A lysine on one of the target's helices stood out at this site, with an antibody aspartate paired to it, hydrophobic side chains lying against it and an antibody arginine nearby. The target was a DUF493 domain-containing protein from Helicobacter, possibly a single domain of it, and the binder was an antibody Fv. All the structures and binding outcomes here were computed, and none was measured.

Target sequence: MQEIEGKPQIDYPTQWEYRIIGKDKKELEEIVKGIFPSSYTLKDGNTSHGGKFVSIVVSTEVASEEERNELFAKLKNHPHISMVL

Starting Fv: VH: DVQLQESGPSLVKPSQTLSLTCSVTGDSITSGYWSWIRKFPGNRLEYMGYVLSSGGSVYNPSLKSRISITRDTSKNQYYLDLNSVTTEDTATYYCANRRGYYWGQGTLVTVSA VL: DIVLTQSPATLSVTPGNSVSLSCRASQSVYKFLHWYQQKSHESPRLLIKATDKLESGIPSRFSGSGSGTDFTLSINSVETEDFGMYFCQQDLYHPYTFGGGTKLEIK

Here is the predicted structure of the unmutated complex.
């Protein structure tokens, strides 16, 4: 077997997490419900900047790199999401 | 069974504010996003914006200084206010849920002196 | 803003024949492209969500395909109730935008 140094492989399907940051937790949860398929889980994240921002962590199974990137694009381009990690 | 219905004036004078109401039955407006969309003469559709259940709004930048989309959850209604209208704002105005499954019947608003 | 260019502007067809309607995006919208039908004096009706997901209650003669910038709505064996306007719409980038429409009319 020949290894490719420095190029990690991701086998699909896999669980993937997105940390999303915004100003209102209920709003972030509502946005996630509108973007993700019914099969996802949520965890609370932290607050920052004296409580001006909150985060949640969304975990879901992604079937491919394309699906992973599609979900990222949807989150990233939402006007009420400040950052996606 | 979800139904949306627009109401408001059919004639507005230039420089006035166009104000429309969407009444929603069969679902709570607190559970989703609710939109205003208009269709100009000549079949061009424009997505004006939407309101979230949290009360936040997303507006088309082309309308940013003139548009307000608000709601009253106790009446299960949401509203469009468009300031400083011109004849270019003559269109059929629709309320719809953001996902596009439910639409009102549309209301023609003519802006004319 | 994402420009969605629909072609042709008008498509004349004899009932029973099949047609394809094109929608091109000015940049990739991934699969976030939707198709609506609007008949005269009616509100828009969602046909296809997310490129190829046929909505409940829509006849199976409708189908969608494509990705990125190039999308197609296909109607197998057009029926008389299918005549009207067809619009594509993207909801990835804000503002959301619609295509200019294709009018499907009887030949």
């Amino acid at each position: 077997m020949q290894e490719i140094e420095g190029k990690p492989q991701i086998d699909y399907p896999t669980q993937w997490e997105y940390r999303i940051i915004g100003k209102d937790k209920k709003e972030l949860e509502e946005i996630v419900k509108g973007i993700f398929p019914s099969s996802y889980t949520l965890k609370d994240g932290n607050t920052s900047h004296g409580g001006k921002f909150v985060s949640i962590v969304v975990s879901t199974e992604v079937a491919s790199e394309e699906e992973r990137n599609e979900l990222f694009a949807k989150l990233k381009n939402h006007p009420h999401i400040s950052m996606v990690l | 069974d979800v139904q949306l219905q627009e109401s408001g004036p059919s004639l507005v004078k230039p420089s006035q504010t166009l104000s429309l109401t969407c009444s929603v039955t069969g679902d709570s407006i607190t559970s989703g996003y609710w939109s205003w969309i208009r269709k100009f003469p000549g079949n061009r559709l424009e997505y004006m914006g939407y309101v979230l259940s949290s009360g936040g709004s997303v507006y088309n930048p082309s309308l940013k200084s003139r548009i307000s989309i608000t709601r009253d959850t106790s009446k299960n209604q949401y509203y469009l206010d468009l300031n400083s209208v011109t004849t270019e704002d003559t269109a059929t105005y629709y309320c719809a849920n953001r996902r596009g499954y439910y639409w009102g019947q549309g209301t023609l608003v003519t802006v004319s002196a | 803003d994402i420009v969605l260019t629909q072609s042709p502007a008008t498509l004349s067809v004899t009932p029973g024949n099949s047609v394809s309607l094109s929608c091109r995006a000015s940049q990739s919208v991934y699969k976030f492209l939707h198709w609506y039908q609007q008949k005269s004096h009616e509100s828009p009706r969602l046909l296809i969500k997310a490129t190829d997901k046929l909505e409940s209650g829509i006849p199976s003669r409708f189908s969608g395909s494509g990705s990125g910038t190039d999308f197609t709505l296909s109607i197998n064996s057009v029926e008389t109730e299918d005549f009207g306007m067809y619009f594509c719409q993207q909801d990835l980038y804000h503002p959301y935008t619609f295509g200019g429409g294709t009018k499907l009319e009887i030949k």

Numbering runs sequentially along each chain and follows no antibody scheme. The lysine was target Lys74, and the light chain covered its helix from Asn69 to Asn77. The heavy chain met target Glu27, Glu30 and Ile31 on another helix, and both chains reached the target loop spanning His78 to His80. Each variant was built on the current lead, initially the starting Fv, and compared with it.

With alanine in place of heavy-chain Tyr33 and isoleucine in place of heavy-chain Leu52, the modelled interaction got weaker. The tyrosine had rested against target Glu30 and hydrogen-bonded to the backbone of Ile31, while the leucine had touched target Glu27. The variant could not be placed reliably, so its contacts offered no explanation.

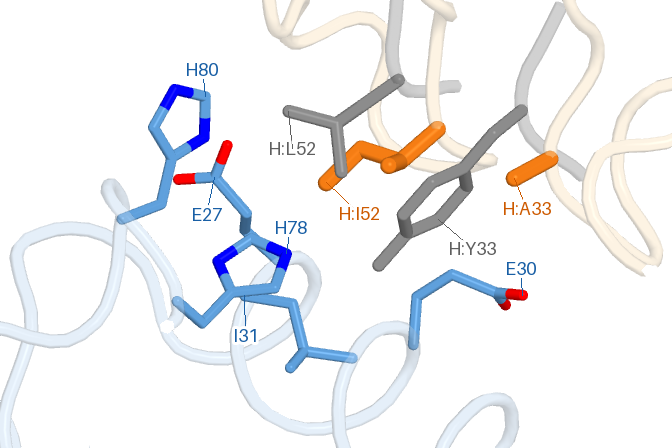
Alanine in place of heavy-chain Tyr33 and isoleucine in place of Leu52, with old side chains gray, new ones orange, and target residues including Glu27, Glu30 and Ile31 blue. Dashes in these pictures mark polar contacts in a single prediction; the text follows the consensus of the predictions, so the two can differ.

Phenylalanine in place of light-chain Tyr30, together with threonine in place of light-chain Leu92, made the modelled interaction much weaker. The original pair had covered target Asn69, Glu70, Ala73 and Lys74. No trustworthy binding geometry emerged. The shorter, more polar threonine may have covered that helix poorly, though the missing tyrosine hydroxyl could also have mattered.

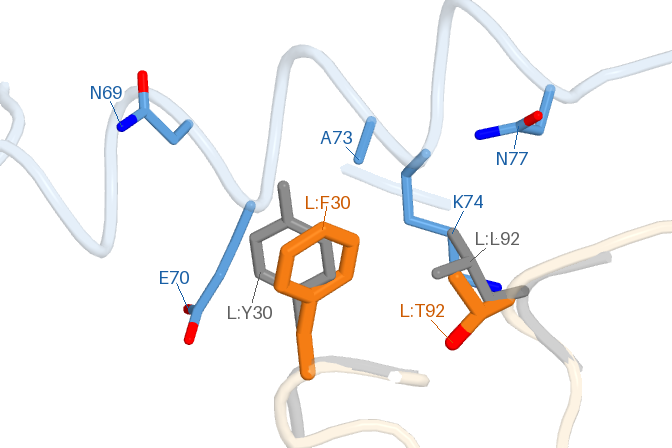
Phenylalanine in place of light-chain Tyr30 and threonine in place of Leu92, overlaid on the earlier pose beside target Glu70, Ala73 and Lys74.

Proline in place of heavy-chain Tyr33 and lysine in place of light-chain Phe32 weakened the modelled interaction sharply. The phenylalanine had lain across target Glu70 and Lys74, and the variant's placement was uncertain. Plausibly, the new lysine brought like charge too near target Lys74, or proline strained the first heavy-chain loop.

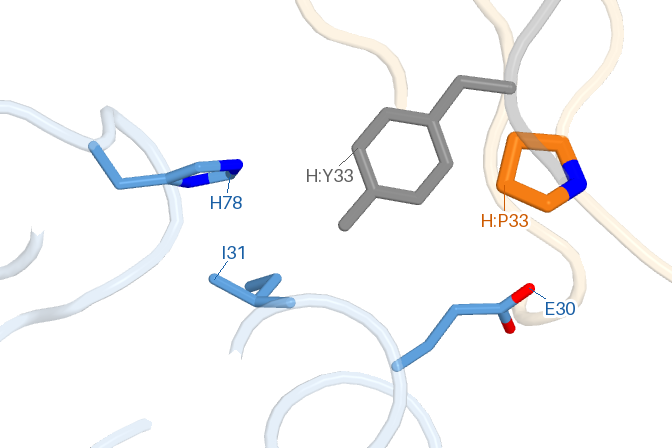
Proline in place of heavy-chain Tyr33, near target Glu30, Ile31 and His78.

Phenylalanine in place of heavy-chain Gly56 and leucine in place of light-chain Phe32 left the modelled interaction about the same. Where glycine had only grazed the target, the new ring lay against its Asp24 and Glu27, although heavy-chain Leu52 and Ser54 lost their contacts with that glutamate. The leucine still reached target Lys74 but gave up Glu70. Gains and losses may have cancelled, and the starting Fv remained the current lead.

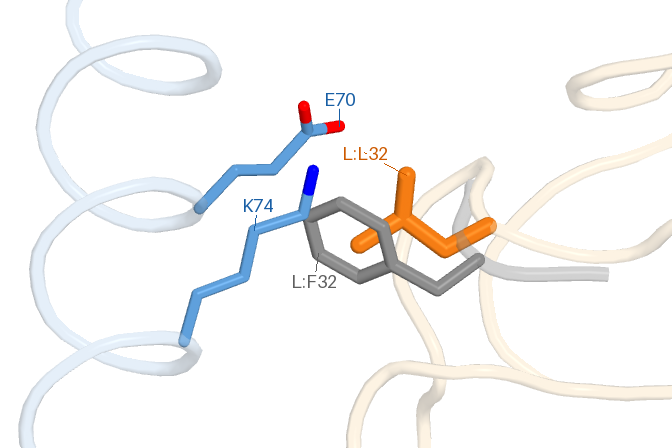
Leucine in place of light-chain Phe32, beside target Glu70 and Lys74.

With alanine in place of heavy-chain Ser57 and glutamate in place of heavy-chain Arg98, the modelled interaction became much stronger. Position 57 kept its hydrogen bond to target His80, which used the antibody backbone and needed no serine hydroxyl. The arginine had sat close to target Lys74, whereas the glutamate made no consistent target contact, so relief of charge repulsion was a likely explanation. Hydrogen bonds also appeared from the heavy-chain Gly32 backbone to target Glu30 and from heavy-chain Tyr50 to target His78. Neither swap was tested alone, and both were carried forward in the current lead.

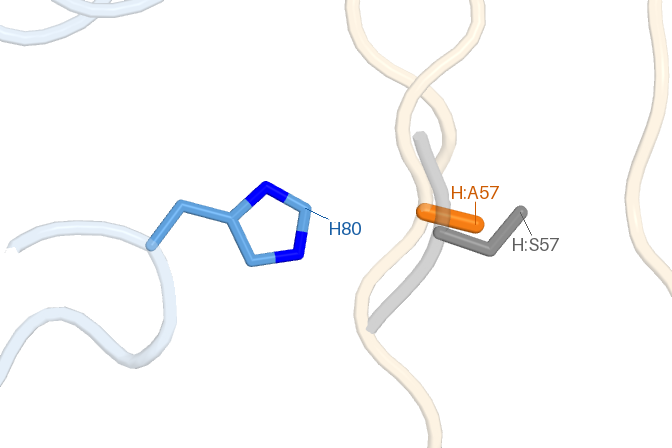
Alanine in place of heavy-chain Ser57, next to target His80.

Tyrosine in place of light-chain Lys31 and isoleucine in place of light-chain His94 gave a far weaker modelled interaction. The lysine had formed a salt bridge with target Glu70. The histidine had hydrogen-bonded to the backbone of target Asn77 while leaning on His78 and Pro79. No dependable pose was found, but tyrosine lacks the positive charge and isoleucine the polar side chain, which probably contributed.

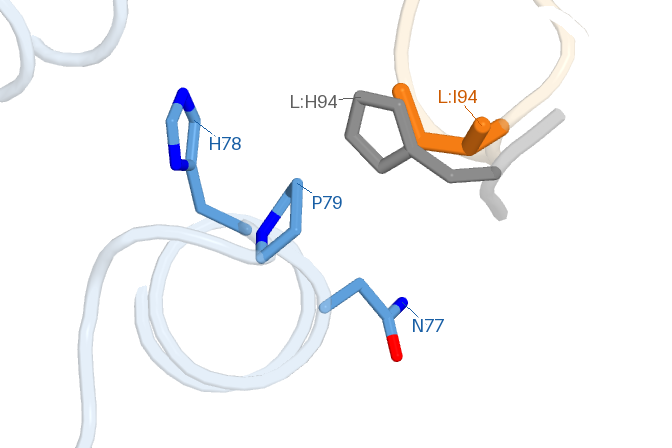
Isoleucine in place of light-chain His94, by target Asn77, His78 and Pro79.

Glycine in place of heavy-chain Tyr33 and threonine in place of heavy-chain Ser53 hardly changed the modelled interaction. In the current lead the tyrosine lay against target Glu30 and Ile31, and glycine kept only a faint touch on Glu30. Threonine engaged that glutamate through packing and hydrogen bonds, where serine had scarcely reached it. Either threonine compensated or the ring was dispensable here. Neither swap was kept.

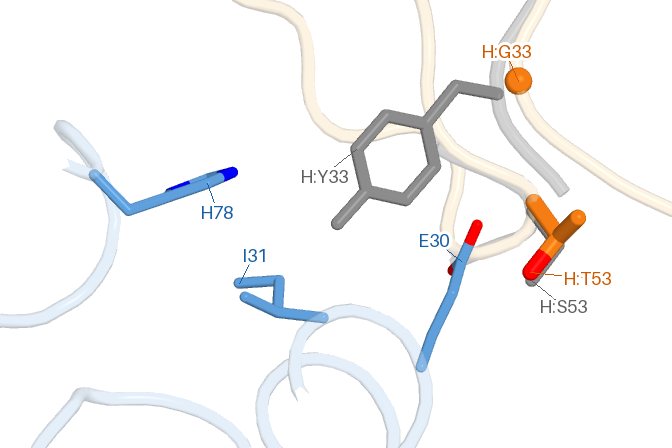
Glycine in place of heavy-chain Tyr33 and threonine in place of Ser53, with target Glu30, Ile31 and His78.

Methionine in place of heavy-chain Tyr33 and arginine in place of heavy-chain Leu52 greatly weakened the modelled interaction. The Fv took a different pose, and both positions left the helix carrying target Glu27 and Glu30. Methionine now met target Glu66 and Glu67, while arginine formed a salt bridge with Glu67 and bonded to the Glu61 backbone. These contacts apparently could not replace the original arrangement.

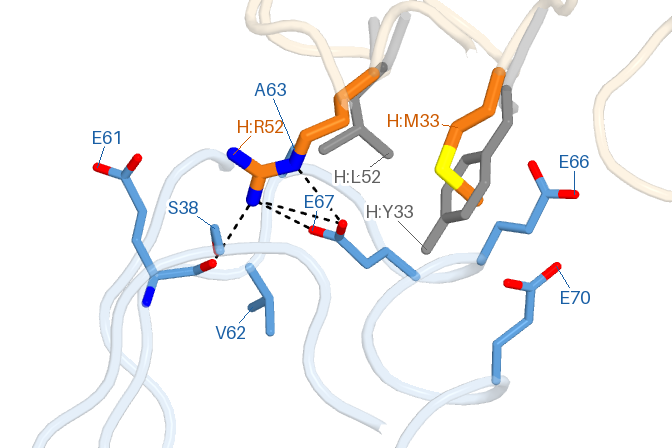
Methionine in place of heavy-chain Tyr33 and arginine in place of Leu52, with the earlier binder superimposed, near target Glu61, Glu66 and Glu67.

Arginine in place of heavy-chain Gly32, paired with phenylalanine in place of light-chain Leu92, also left the modelled interaction much weaker. The glycine's backbone hydrogen bond to target Glu30 disappeared, and arginine merely brushed that residue. Phenylalanine still covered target Ala73 and Lys74, but light-chain Tyr30, Lys31 and Tyr93 each lost packing, suggesting that the larger ring displaced its neighbours.

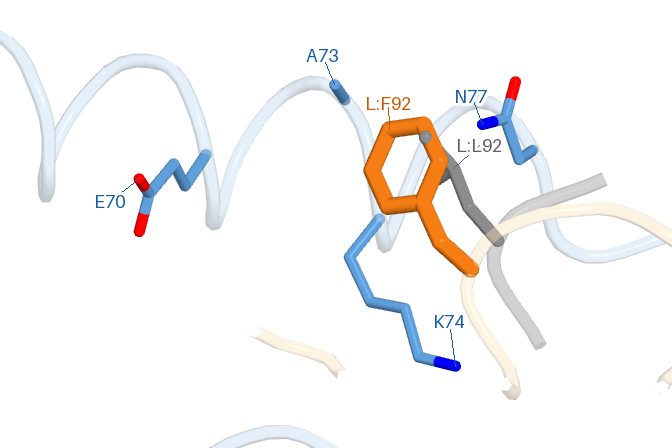
Phenylalanine in place of light-chain Leu92, among target Glu70, Ala73, Lys74 and Asn77.

With histidine in place of heavy-chain Ala57 and tyrosine in place of light-chain Phe32, the modelled interaction held roughly steady. The backbone bond from position 57 to target His80 again survived a change of side chain. Tyrosine preserved the ring's packing and added a hydrogen bond to the backbone of target Glu70, perhaps offset by heavy-chain Val58 losing touch with target His80. The current lead stayed as it was.

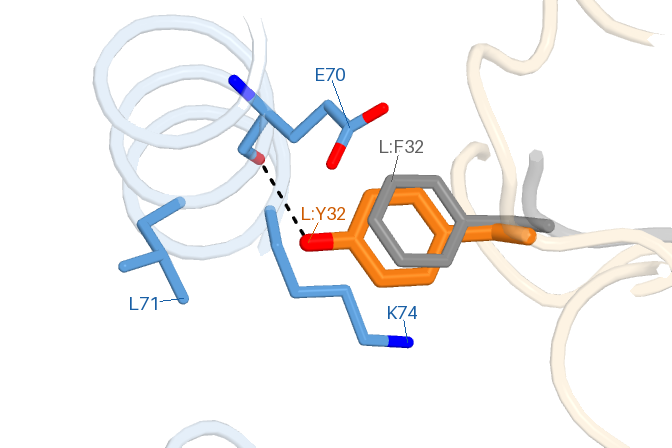
Tyrosine in place of light-chain Phe32, alongside target Glu70, Leu71 and Lys74.

Isoleucine in place of light-chain Tyr30 and glutamate in place of light-chain Asp91 weakened the modelled interaction. Isoleucine reached target Glu70 but no longer Ala73, while glutamate retained the salt bridge and backbone hydrogen bond to target Lys74. Reduced coverage of the helix was the visible difference, though the longer acid may have carried its own cost.

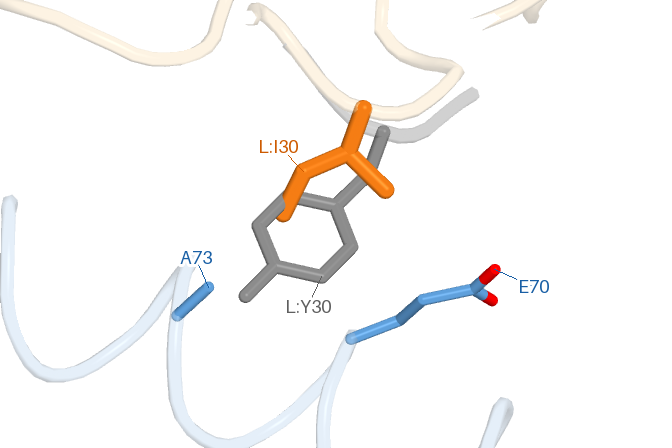
Isoleucine in place of light-chain Tyr30, near target Glu70 and Ala73.

Putting tyrosine in place of heavy-chain Ser31 and histidine in place of light-chain Phe32 made the modelled interaction far weaker. The serine had only skimmed target Glu30 and Lys33, and the variant had no reliable placement. A bulky ring may not have fitted there, or histidine may have been too polar to lie along target Glu70 and Lys74 as phenylalanine had.

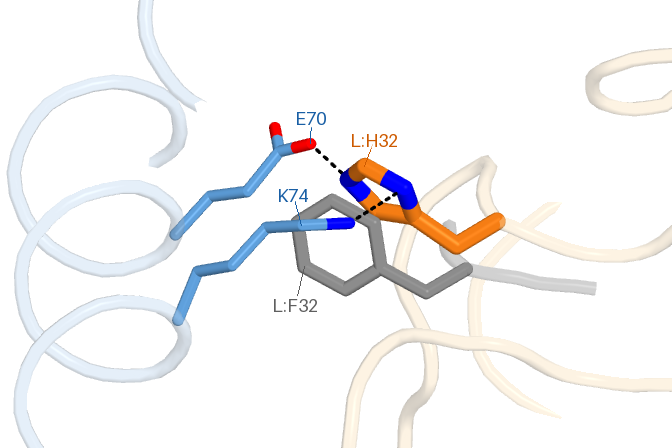
Histidine in place of light-chain Phe32, with target Glu70 and Lys74.

Arginine in place of heavy-chain Leu52, this time with histidine in place of light-chain Tyr30, produced a much weaker modelled interaction. The pose shifted, taking position 52 from target Glu27 to Glu61 and Glu67, and position 30 from target Glu70 and Ala73 to Asn77. Hydrogen bonds from heavy-chain Gly32 and Tyr50 were lost. Both variants carrying this arginine moved toward the same acidic patch, which implicated it without isolating it.

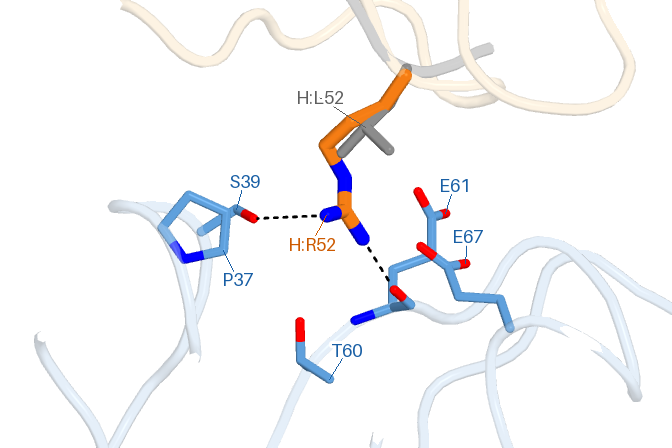
Arginine in place of heavy-chain Leu52, with the earlier binder superimposed, near target Thr60, Glu61 and Glu67.

Asparagine in place of heavy-chain Arg99 and histidine in place of light-chain Tyr93 made no appreciable difference to the modelled interaction. Position 99 had no lasting target contact in either form, and histidine only grazed target Asn77, where tyrosine had rested. Unlike heavy-chain Arg98, this arginine had shown no close approach to a like charge, so there may have been little repulsion to relieve. The swaps were dropped.

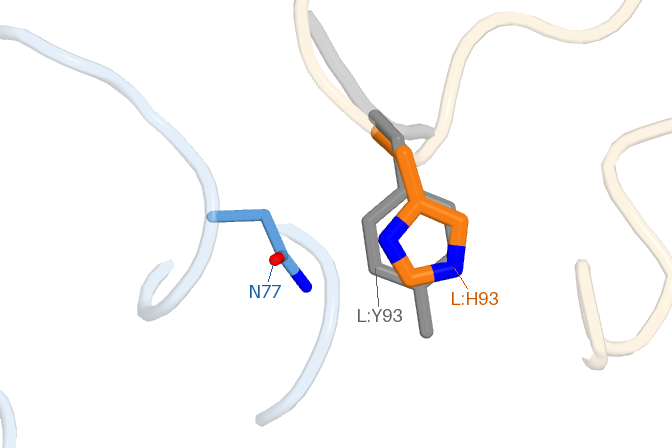
Histidine in place of light-chain Tyr93, beside target Asn77.

With isoleucine in place of both heavy-chain Tyr50 and light-chain Tyr93, the modelled interaction got weaker. The light-chain isoleucine still touched target Asn77, but the heavy-chain one could not reproduce the hydrogen bond to target His78. Bonds from heavy-chain Gly32 and Ala57 and light-chain His94 vanished too, so a loosened polar network, mostly around the target loop, was a reasonable suspect.

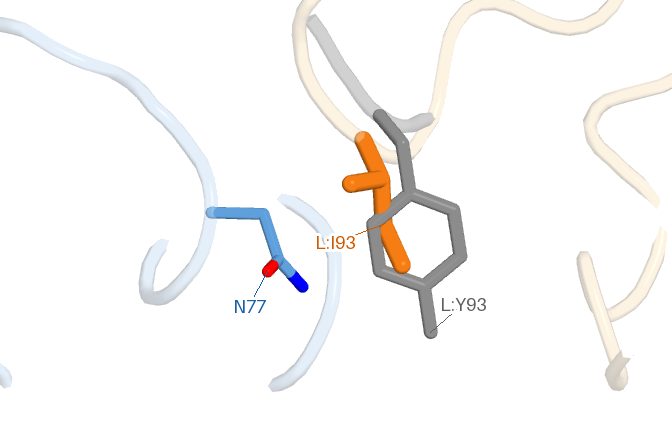
Isoleucine in place of light-chain Tyr93, next to target Asn77.

Phenylalanine in place of light-chain Tyr30 and asparagine in place of light-chain Leu92 weakened the modelled interaction by a wide margin. Phenylalanine kept the tyrosine's contacts with target Glu70 and Ala73. Asparagine gained a backbone hydrogen bond to target Asn77 but surrendered the leucine's packing against Ala73 and Lys74. That loss seemed the likelier cause, although both polar replacements for this leucine came with the same phenylalanine swap.

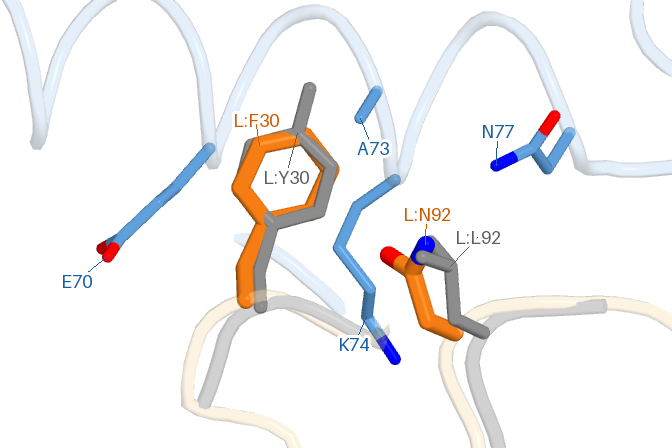
Phenylalanine in place of light-chain Tyr30 and asparagine in place of Leu92, by target Glu70, Ala73, Lys74 and Asn77.

Phenylalanine in place of heavy-chain Tyr33 and glutamine in place of heavy-chain Ser54 left the modelled interaction essentially level. The ring met target Glu30 and Ile31 without its hydroxyl. Glutamine traded the serine's hydrogen bond to target Glu27 for contact with Lys26, suggesting that this bond was replaceable. The current lead was unchanged.

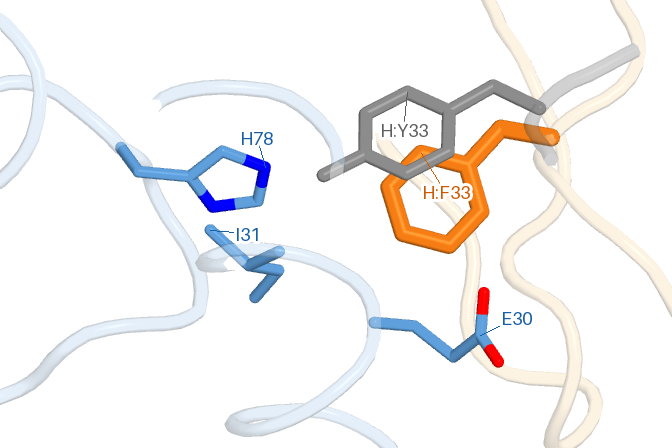
Phenylalanine in place of heavy-chain Tyr33, near target Glu30, Ile31 and His78.

Alanine in place of heavy-chain Tyr33 and isoleucine in place of heavy-chain Leu52 came up again, and now the modelled interaction got stronger. Alanine made no persistent contact, but isoleucine spanned target Glu27, Glu30 and Ile31, taking over surface the tyrosine had covered. Heavy-chain Ser31 gained a hydrogen bond to target Glu30, while heavy-chain Ser54 lost its bond to target Glu27. Removing the ring may have let the branched side chain settle against the helix. The same pair had done worse in the starting Fv, so its effect evidently depended on the swaps at heavy-chain positions 57 and 98, for reasons the contacts did not reveal. Both new swaps were kept.

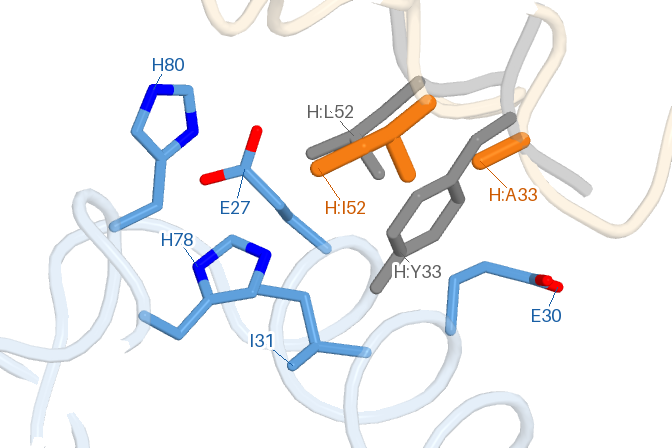
Alanine in place of heavy-chain Tyr33 and isoleucine in place of Leu52, with target Glu27, Glu30, Ile31, His78 and His80.

That variant was the best overall, with a confidently predicted interface and a modelled interaction far stronger than at the start. It carried heavy-chain Ala33, Ile52, Ala57 and Glu98, with the light chain unchanged.

Final Fv: VH: DVQLQESGPSLVKPSQTLSLTCSVTGDSITSGAWSWIRKFPGNRLEYMGYVISSGGAVYNPSLKSRISITRDTSKNQYYLDLNSVTTEDTATYYCANERGYYWGQGTLVTVSA VL: DIVLTQSPATLSVTPGNSVSLSCRASQSVYKFLHWYQQKSHESPRLLIKATDKLESGIPSRFSGSGSGTDFTLSINSVETEDFGMYFCQQDLYHPYTFGGGTKLEIK

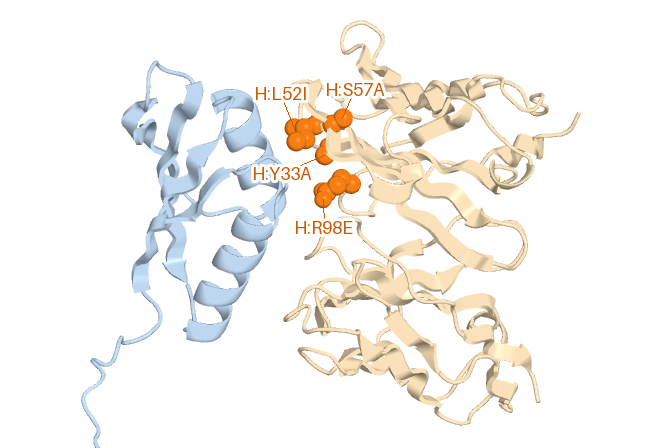
The whole final complex, with the target pale blue, the binder pale orange and the side chains that differ from the start as orange spheres.

Along the helix bearing target Glu70 and Lys74, the predictions favored complementary charges surrounded by close packing. Light-chain Lys31 and Asp91 supplied the charges, with an aromatic ring at light-chain position 30, phenylalanine or tyrosine at 32 (leucine was tolerated in one pairing) and a medium-sized hydrophobic residue at 92. Around target Asn77 to His80, they favored hydrogen-bonding side chains at heavy-chain 50 and light-chain 94, while heavy-chain 57 bonded through its backbone and accepted several side chains. Against target Glu27, Glu30 and Ile31, the preferred heavy-chain arrangement was small residues at 31 to 33 beside isoleucine at 52, provided Ala57 and Glu98 were present.

The predictions argued against positive charge near target Lys74, arginine at heavy-chain 52, and polar or oversized residues at light-chain 92. Because every swap came paired with another, these single-position preferences remained inferences, and a pair that was disfavored on one background could be favored on another.